Researcher: The target is a type II toxin-antitoxin system VapC family toxin from a Chloroflexia bacterium.

Target sequence: MIFLDANLFLRFLVPPESPELQRFAVQARSLWRGIRERTVRATTSEVVLHEVCYVLHSPRQYGYDVPKIVKAVTSLVMLPGLDFPSGDRDIYLRALDLWSQHPKLGFADSVIAARCERAGHELATFDRHFQDLSFLQLWQPASSGTDGT

Starting minibinder: SEIDFSAGDAADLKDALDELAELIEKHAGDGIVPNVARFMIEDARDRFAAVIRSAGSSSSRAERDRRLNRIARDYEETRALFRSYMEDQR

Modelled complex:
């Protein structure tokens, strides 16, 4: 089993602009062909997927918009030779869908939301972006005001 | 498999693969979605060619048909991805 880091995604997804990047792109493409053909078994994690999505989206990096990132990353997460721990693939696909609907969330917060949705957890957070997700149960800190009883 | 691939069906799949590859190539290098679509269609075409080459050897008909059915499904997925991208560009 091969664990993929972020560069295996980035060198495959982003058109190369130098001879060095072209060489890495050829190598990444060969590995991804093996994953699609199931001659290579691979896995990754939400930490890697977060880095991929962040680097693709960041204006200081590649600056792609969210719909394009979601389409490209979803296509890779669905490949047959990319294996995940039980249920994680569905979490990542749900996270990508949530992020496309709520672009300000980002991939990492979308994974948090997806995991809370799956398990029925209350989410304790100070991030207001989660307030737009009607399916979430948000933890409420105890009031420090007067008890009106 | 429930689907047999006749010689005519294989020729139709080849034509579909080639047509989609040509369409995607016009957008190659424009970004991450066309690049993914180009990879997927080029991979499907390479696998198609490999299946056809092995058909002149001792490959079983059932295995050949299973491989062609997988290629056809991959074609449809690539076509859907690329059409969705093109609709977003309007």
């Amino acid at each position: 089993m091969i664990f993929l880091d972020a560069n295996l995604f980035l060198r495959f997804l982003v058109p190369p602009e130098s001879p060095e990047l072209q060489r890495f792109a050829v190598q990444a493409r060969s590995l991804w062909r093996g994953i699609r053909e199931r001659t290579v078994r691979a896995t990754t994690s939400e930490v890697v997927l977060h880095e991929v999505c962040y680097v693709l989206h960041s204006p200081r990096q590649y600056g792609y918009d969210v719909p394009k990132i979601v389409k490209a990353v979803t296509s890779l997460v669905m490949l047959p030779g990319l294996d995940f721990p039980s249920g994680d693939r569905d979490i990542y696909l749900r996270a990508l869908d949530l992020w496309s609907q709520h672009p300000k969330l980002g991939f990492a917060d979308s994974v948090i939301a997806a995991r809370c949705e799956r398990a029925g957890h209350e989410l304790a957070t100070f991030d207001r972006h989660f307030q737009d997700l009607s399916f979430l149960q948000l933890w409420q800190p105890a009031s420090s005001g007067t008890d009106g009883t | 498999s429930e689907i047999d691939f006749s010689a005519g069906d294989a020729a139709d799949l080849k034509d579909a693969l080639d047509e989609l590859a040509e369409l995607i190539e016009k957008h190659a290098g424009d970004g991450i979605v066309p690049n993914v679509a180009r990879f997927m269609i080029e991979d499907a075409r390479d696998r198609f060619a490999a299946v056809i080459r092995s058909a002149g050897s001792s490959s079983s008909r059932a295995e050949r048909d299973r491989r062609l059915n997988r290629i056809a499904r991959d074609y449809e997925e690539t076509r859907a991805l690329f059409r969705s991208y093109m609709e977003d560009q309007r």

Modeller: All structures and outcomes here are computed predictions, untested by experiment.

Researcher: For the first round, estimate whether the binder swaps Ile32Lys/Phe39Tyr improve, impair or maintain binding.

Modeller: They likely impair predicted binding severely. In the starting design, our reference, both positions lie on helix 2. Ile32 nestles in a largely hydrophobic target patch that includes Leu13, Val14, Leu56, Tyr64 and Ile69, while Phe39 lies against the target's Phe12, Arg29, Trp32 and Arg33. The variant cannot be placed reliably. Burying lysine's charge is a plausible cause, though the tyrosine may contribute.

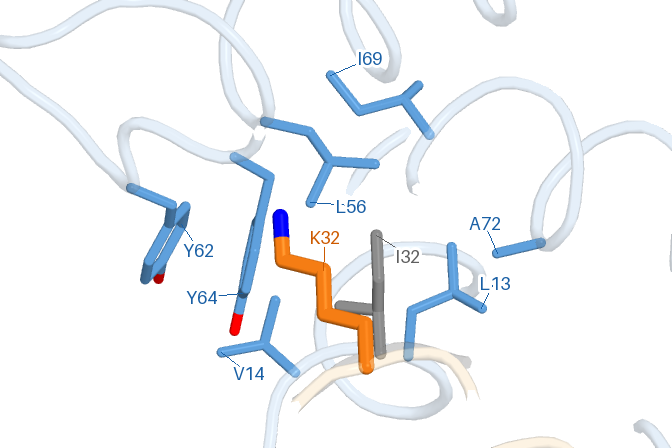
Ile32Lys overlaid on the reference pose, with the old side chain gray, the new one orange and target residues, including Leu13, Leu56 and Tyr64, blue. Here and below, any dashes link polar atoms that lie close in one sampled model; a bond that most other predictions lack is treated as absent in the text.

Researcher: Is Ile32Thr/Arg38Tyr a gain or a loss for binding, in your view?

Modeller: Seemingly a large loss, with no dependable binding mode predicted. Replacing binder Arg38 removes a positive charge near the target's Arg29, which might have helped. But threonine is smaller and more polar than isoleucine, and probably covers the hydrophobic patch poorly.

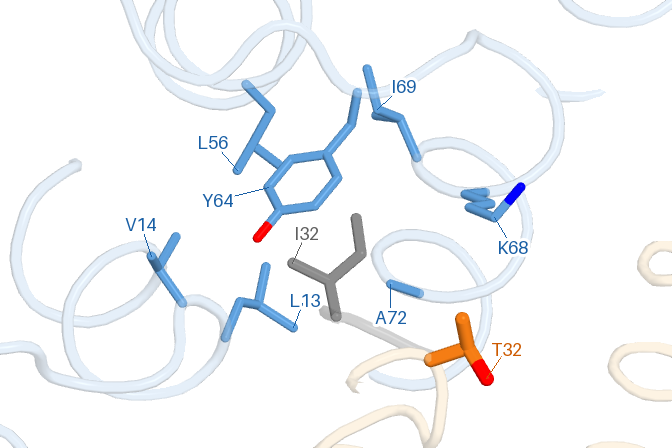
Ile32Thr overlaid on the reference pose, among target residues including Leu13, Val14 and Ile69.

Researcher: Which direction does affinity move with Val33Arg/Arg47Phe?

Modeller: Sharply downward, in the prediction. On the reference's helix 2, Val33 rests against target Lys68, and Arg47 sits near target Arg36. The variant's placement is uncertain, so I can only infer that a new positive charge beside Lys68 outweighs any relief near Arg36.

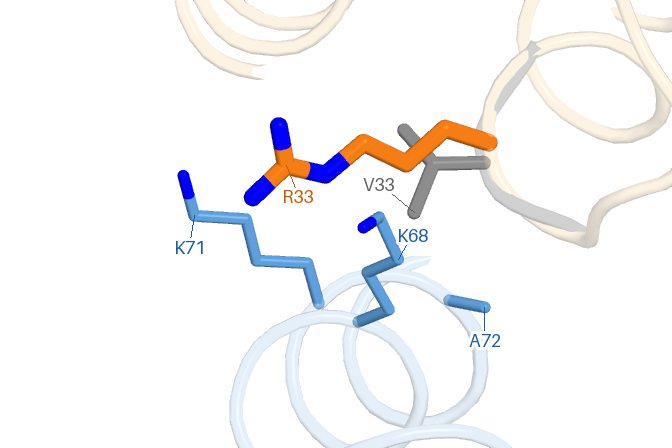
Val33Arg beside target Lys68, Lys71 and Ala72.

Researcher: Is binding preserved in the Asn35Phe/Gln89Thr variant?

Modeller: No, it is predicted to be greatly reduced, and no convincing complex emerges. Binder Asn35, on helix 2, hydrogen-bonds to the backbone of target Phe12 and Leu13, which a phenyl ring cannot do. Gln89, on binder helix 3, only grazes target Lys68, making position 35 the likelier cause.

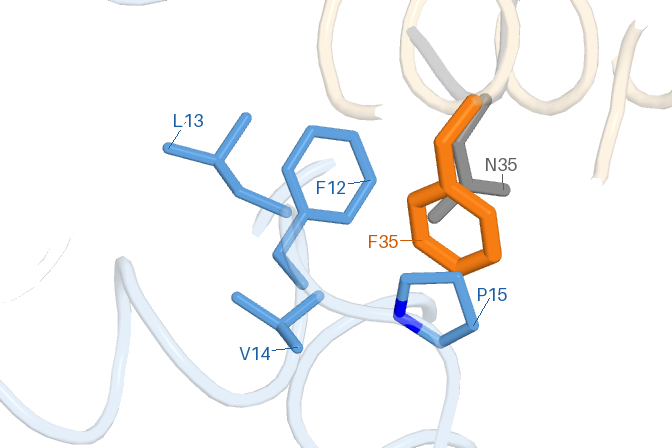
Asn35Phe beside target Phe12, Leu13, Val14 and Pro15.

Researcher: Does Ile32Phe/Asp43Arg favour binding or disfavour it?

Modeller: It strongly disfavours modelled binding, leaving the binder without a clear placement. Phenylalanine is hydrophobic but may be too bulky for the space Ile32 fills. Further along helix 2, Asp43 forms a salt bridge with target Arg36, and arginine would turn that attraction into repulsion.

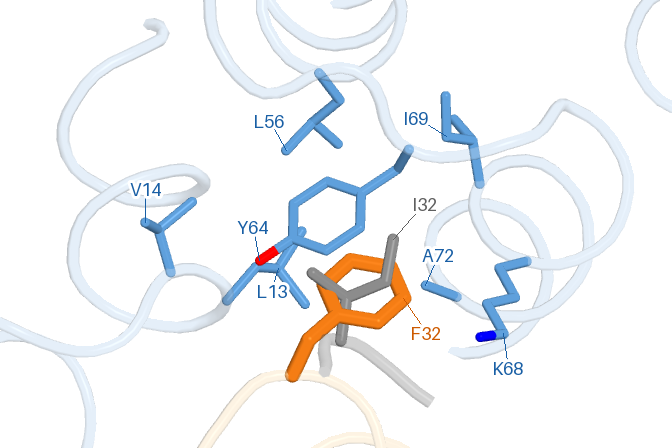
Ile32Phe among target residues including Leu13, Leu56 and Tyr64.

Researcher: Would you expect Ile32Val/Val33Met to help this binder engage the target?

Modeller: No, I expect it to hinder engagement badly. Valine reaches less far into the hydrophobic patch, and methionine puts a longer, more flexible chain where Val33 meets target Lys68. Either could spoil the fit, but the variant's pose is too uncertain to tell.

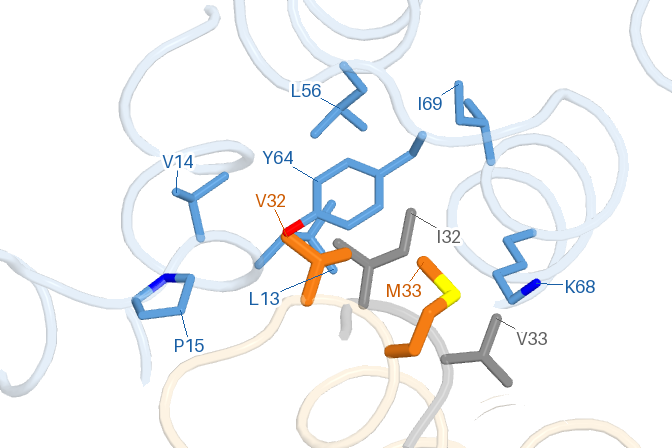
Ile32Val/Val33Met with target residues including Leu13, Tyr64 and Lys68.

Researcher: Estimate whether Ile32Leu/Asp74Glu improves, impairs or maintains binding.

Modeller: It likely impairs predicted binding. Leucine keeps most of isoleucine's contacts but loses target Val14. On binder helix 3, Asp74 pairs with target Arg36, whereas Glu74 finds no lasting partner. Elsewhere, binder Asp30 now meets target Pro15, and binder Asp46 approaches the like-charged target Glu37. Either swap could account for the decline.

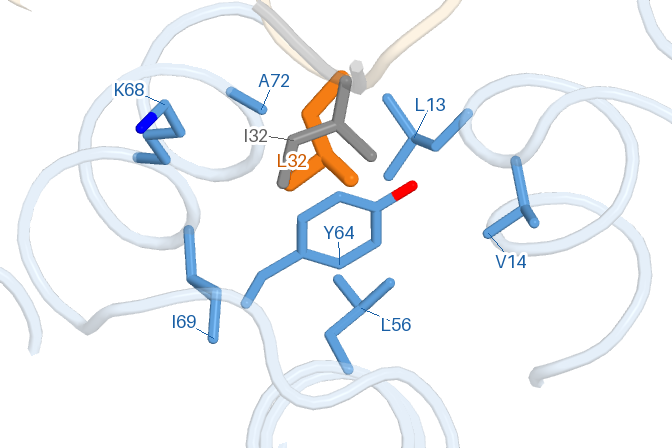
Ile32Leu among target residues including Val14, Leu56 and Ile69.

Researcher: Is Ile32Val/Tyr85Glu a gain or a loss?

Modeller: Seemingly a loss in computed binding, so the starting design remains the reference. Tyr85, on binder helix 3, lies against target Lys68. Glutamate could attract that lysine but gives up the ring's broad surface, while valine trims the hydrophobic contact at 32. There is no trustworthy pose to check this against.

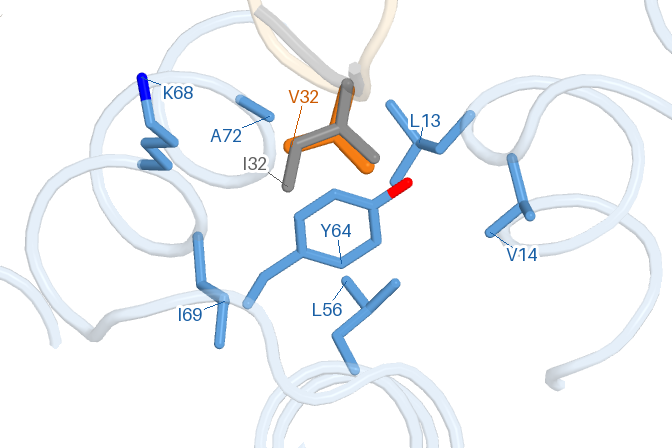
Ile32Val among target residues including Leu13, Val14 and Ala72.

Researcher: Which direction does affinity move with Met40Leu/Arg47Gln?

Modeller: Upward, in the prediction, and this becomes the reference. On helix 2, Met40 only brushes target Arg36 and Ser75; leucine does likewise and also just reaches target Leu79. Gln47 makes no persistent contact, but it removes a positive charge beside Arg36. Binder Arg38 also stops crowding target Arg29, while binder Asp30 and Val33 gain contacts with target Pro15 and Lys71, respectively. Reduced repulsion is a reasonable explanation, though neither swap is tested alone.

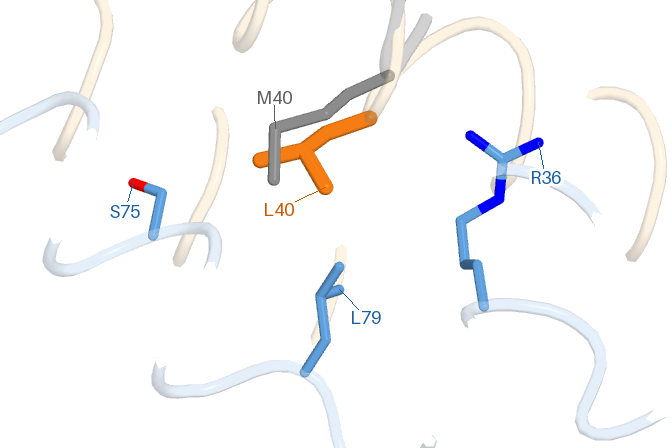
Met40Leu beside target Arg36, Ser75 and Leu79.

Researcher: Is binding preserved when Asp30Leu/Phe39Tyr is added?

Modeller: No, modelled binding is much reduced. In the loop before helix 2, Leu30 loses the contact that Asp30 makes with target Pro15. Tyr39 keeps the ring's contacts with target Phe12, Trp32, Arg33 and Arg36, but trades a backbone hydrogen bond with Arg36 for a bond to the backbone of Trp32. Binder Val33 also leaves target Lys71, and binder Arg38 again nears target Arg29. Together these suggest a less favourable seating of the helix.

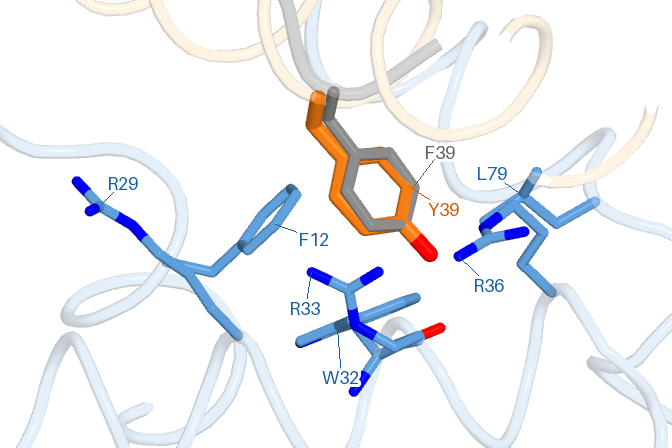
Phe39Tyr among target residues including Phe12, Trp32 and Arg36.

Researcher: Does Ala44Ser/Asp74Glu favour binding or disfavour it?

Modeller: It favours predicted binding, and both swaps join the reference. Just before this round, neither Ala44 on helix 2 nor Asp74 on helix 3 holds a stable contact. Now Ser44 hydrogen-bonds to target Arg36, and the longer Glu74 lies against that arginine in a salt bridge. Binder Leu40 adds a backbone hydrogen bond to it, while binder Asp43 pairs with target Arg33 and binder Phe39 touches target Arg29. Asp74Glu also appears in the losing pair with Ile32Leu, so its value may depend on its surroundings.

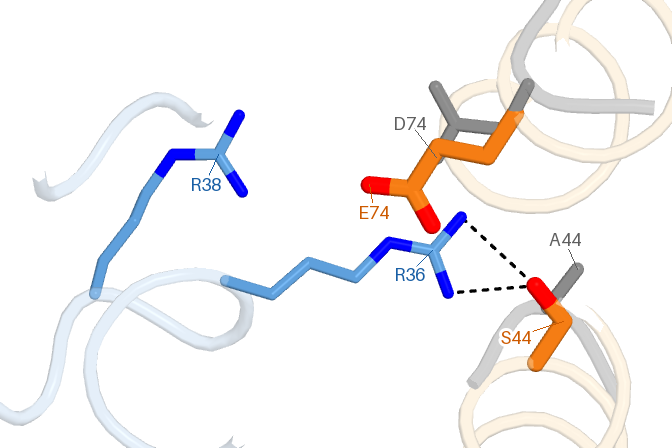
Ala44Ser/Asp74Glu with target Arg36 and Arg38.

Researcher: Would you expect Leu40Arg/Asp43Thr to help engagement?

Modeller: No, I expect it to hinder engagement severely, and no reliable complex appears. Leu40 sits against target Arg36, so arginine there would bring like charges together. Threonine also gives up the salt bridges from Asp43 to target Arg33 and Arg36. Both swaps make the binder more positive opposite a basic surface, which may explain the drop.

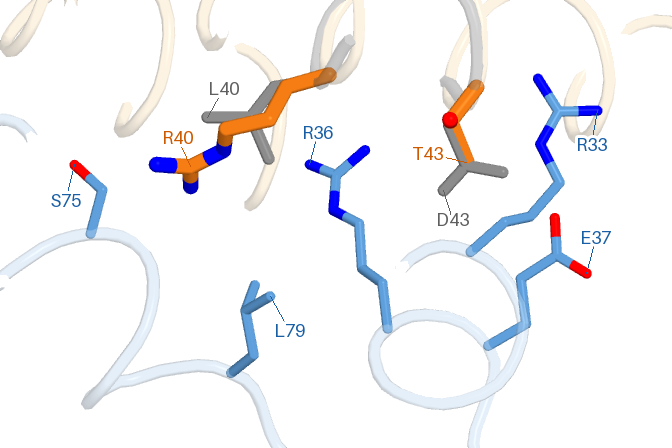
Leu40Arg/Asp43Thr overlaid on the reference pose, with target residues including Arg33, Arg36 and Glu37.

Researcher: Estimate what Glu42Gln/Glu74Asp does to binding.

Modeller: It likely impairs computed binding. The shorter Asp74 still touches target Arg36 and keeps the salt bridge. On helix 2, however, neutral Gln42 loses the bridge from Glu42 to target Arg29, which seems the more probable cost.

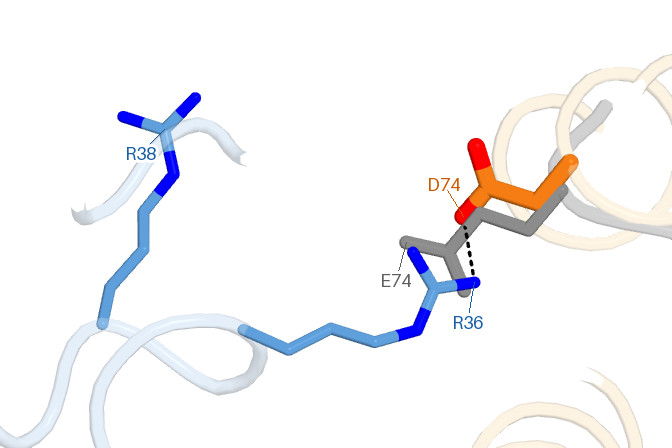
Glu74Asp beside target Arg36 and Arg38.

Researcher: Do you see Asp30Glu/Gly31Ala as a gain or a loss?

Modeller: Seemingly a heavy loss, with no settled pose predicted. In this binder loop, Asp30 rests on target Pro15, and Gly31 skims target Leu13, Pro15 and Tyr64. Both swaps add bulk, and alanine restricts the backbone more than glycine, so the loop may no longer fit.

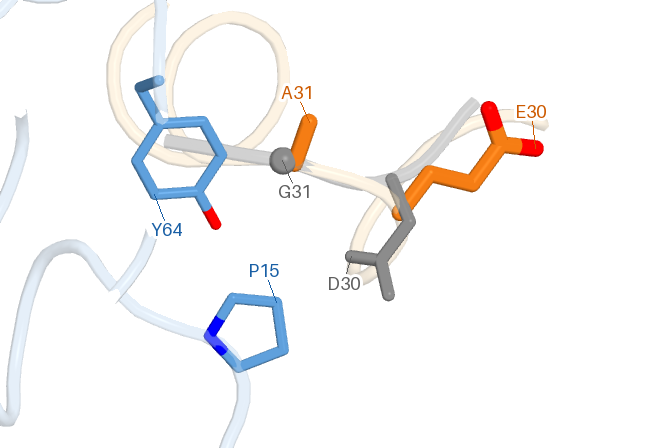
Asp30Glu/Gly31Ala beside target Pro15 and Tyr64.

Researcher: Which way does affinity move with Phe39Asp/Glu42Ala?

Modeller: Predicted affinity moves steeply downward. Aspartate cannot replace the ring lying against target Phe12, Arg29, Trp32 and Arg33, and alanine cannot pair with Arg29. The variant has no credible placement, suggesting that a negative charge at 39 does not offset those losses, even near arginines.

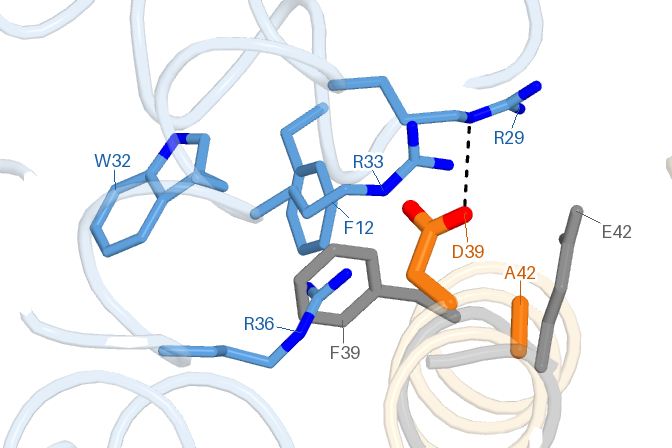
Phe39Asp/Glu42Ala with target residues including Phe12, Arg29 and Trp32.

Researcher: Is binding preserved in the Asp15Arg/Asp43Thr variant?

Modeller: Preserved and improved, according to the prediction, so this becomes the reference. Position 15, on binder helix 1, has no consistent target contact before or after. Asp43 pairs with target Arg33 and Arg36 but also presses against the negative target Glu37. Neutral Thr43 avoids that repulsion, rests against Arg33 and hydrogen-bonds to Arg36. That may explain the gain, although an indirect effect of Arg15 remains possible. It also points to Leu40Arg as the likelier problem in the earlier pairing with Asp43Thr.

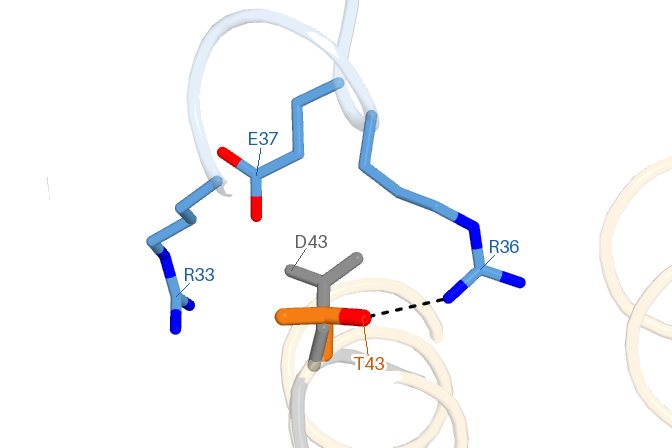
Asp43Thr beside target Arg33, Arg36 and Glu37.

Researcher: Which design is best overall?

Modeller: The current reference, carrying Asp15Arg/Met40Leu/Asp43Thr/Ala44Ser/Arg47Gln/Asp74Glu. It is predicted to bind far better than the start, with a confidently modelled interface.

Final sequence: SEIDFSAGDAADLKRALDELAELIEKHAGDGIVPNVARFLIETSRDQFAAVIRSAGSSSSRAERDRRLNRIAREYEETRALFRSYMEDQR

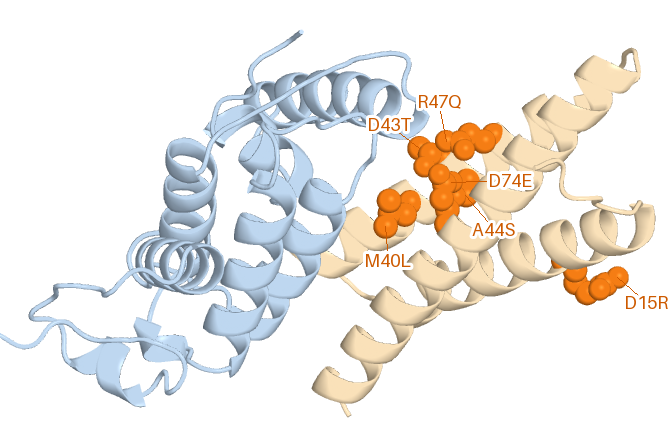
The whole final complex, with the target pale blue, the binder pale orange and side chains that differ from the start as orange spheres.

Researcher: What does this target want from a binder?

Modeller: The predictions favour hydrophobic anchors on binder helix 2: Ile32 in the patch around target Leu13, Leu56 and Tyr64, and Phe39 against target Phe12 and Trp32. Between them, binder Asn35 bonds to the target backbone and compact Val33 meets target Lys68. Every round altering these positions, or the binder's Asp30 and Gly31 loop, fares worse, even with conservative swaps, though paired swaps leave individual blame uncertain.

Around target Arg36, they favour leucine at binder position 40, small hydroxyl side chains at 43 and 44, neutral glutamine at 47 and an acid at 74. Further along binder helix 3, Tyr85 lies against target Lys68, and Asp88 pairs with target Lys71.

They argue against reshaping the anchors, crowding the loop, or placing positive charge opposite the target's lysines and arginines, as at binder positions 33, 40 and 43. Yet a basic surface does not call for acids everywhere: beside target Glu37, a neutral hydrogen-bonding side chain appears to suit it better.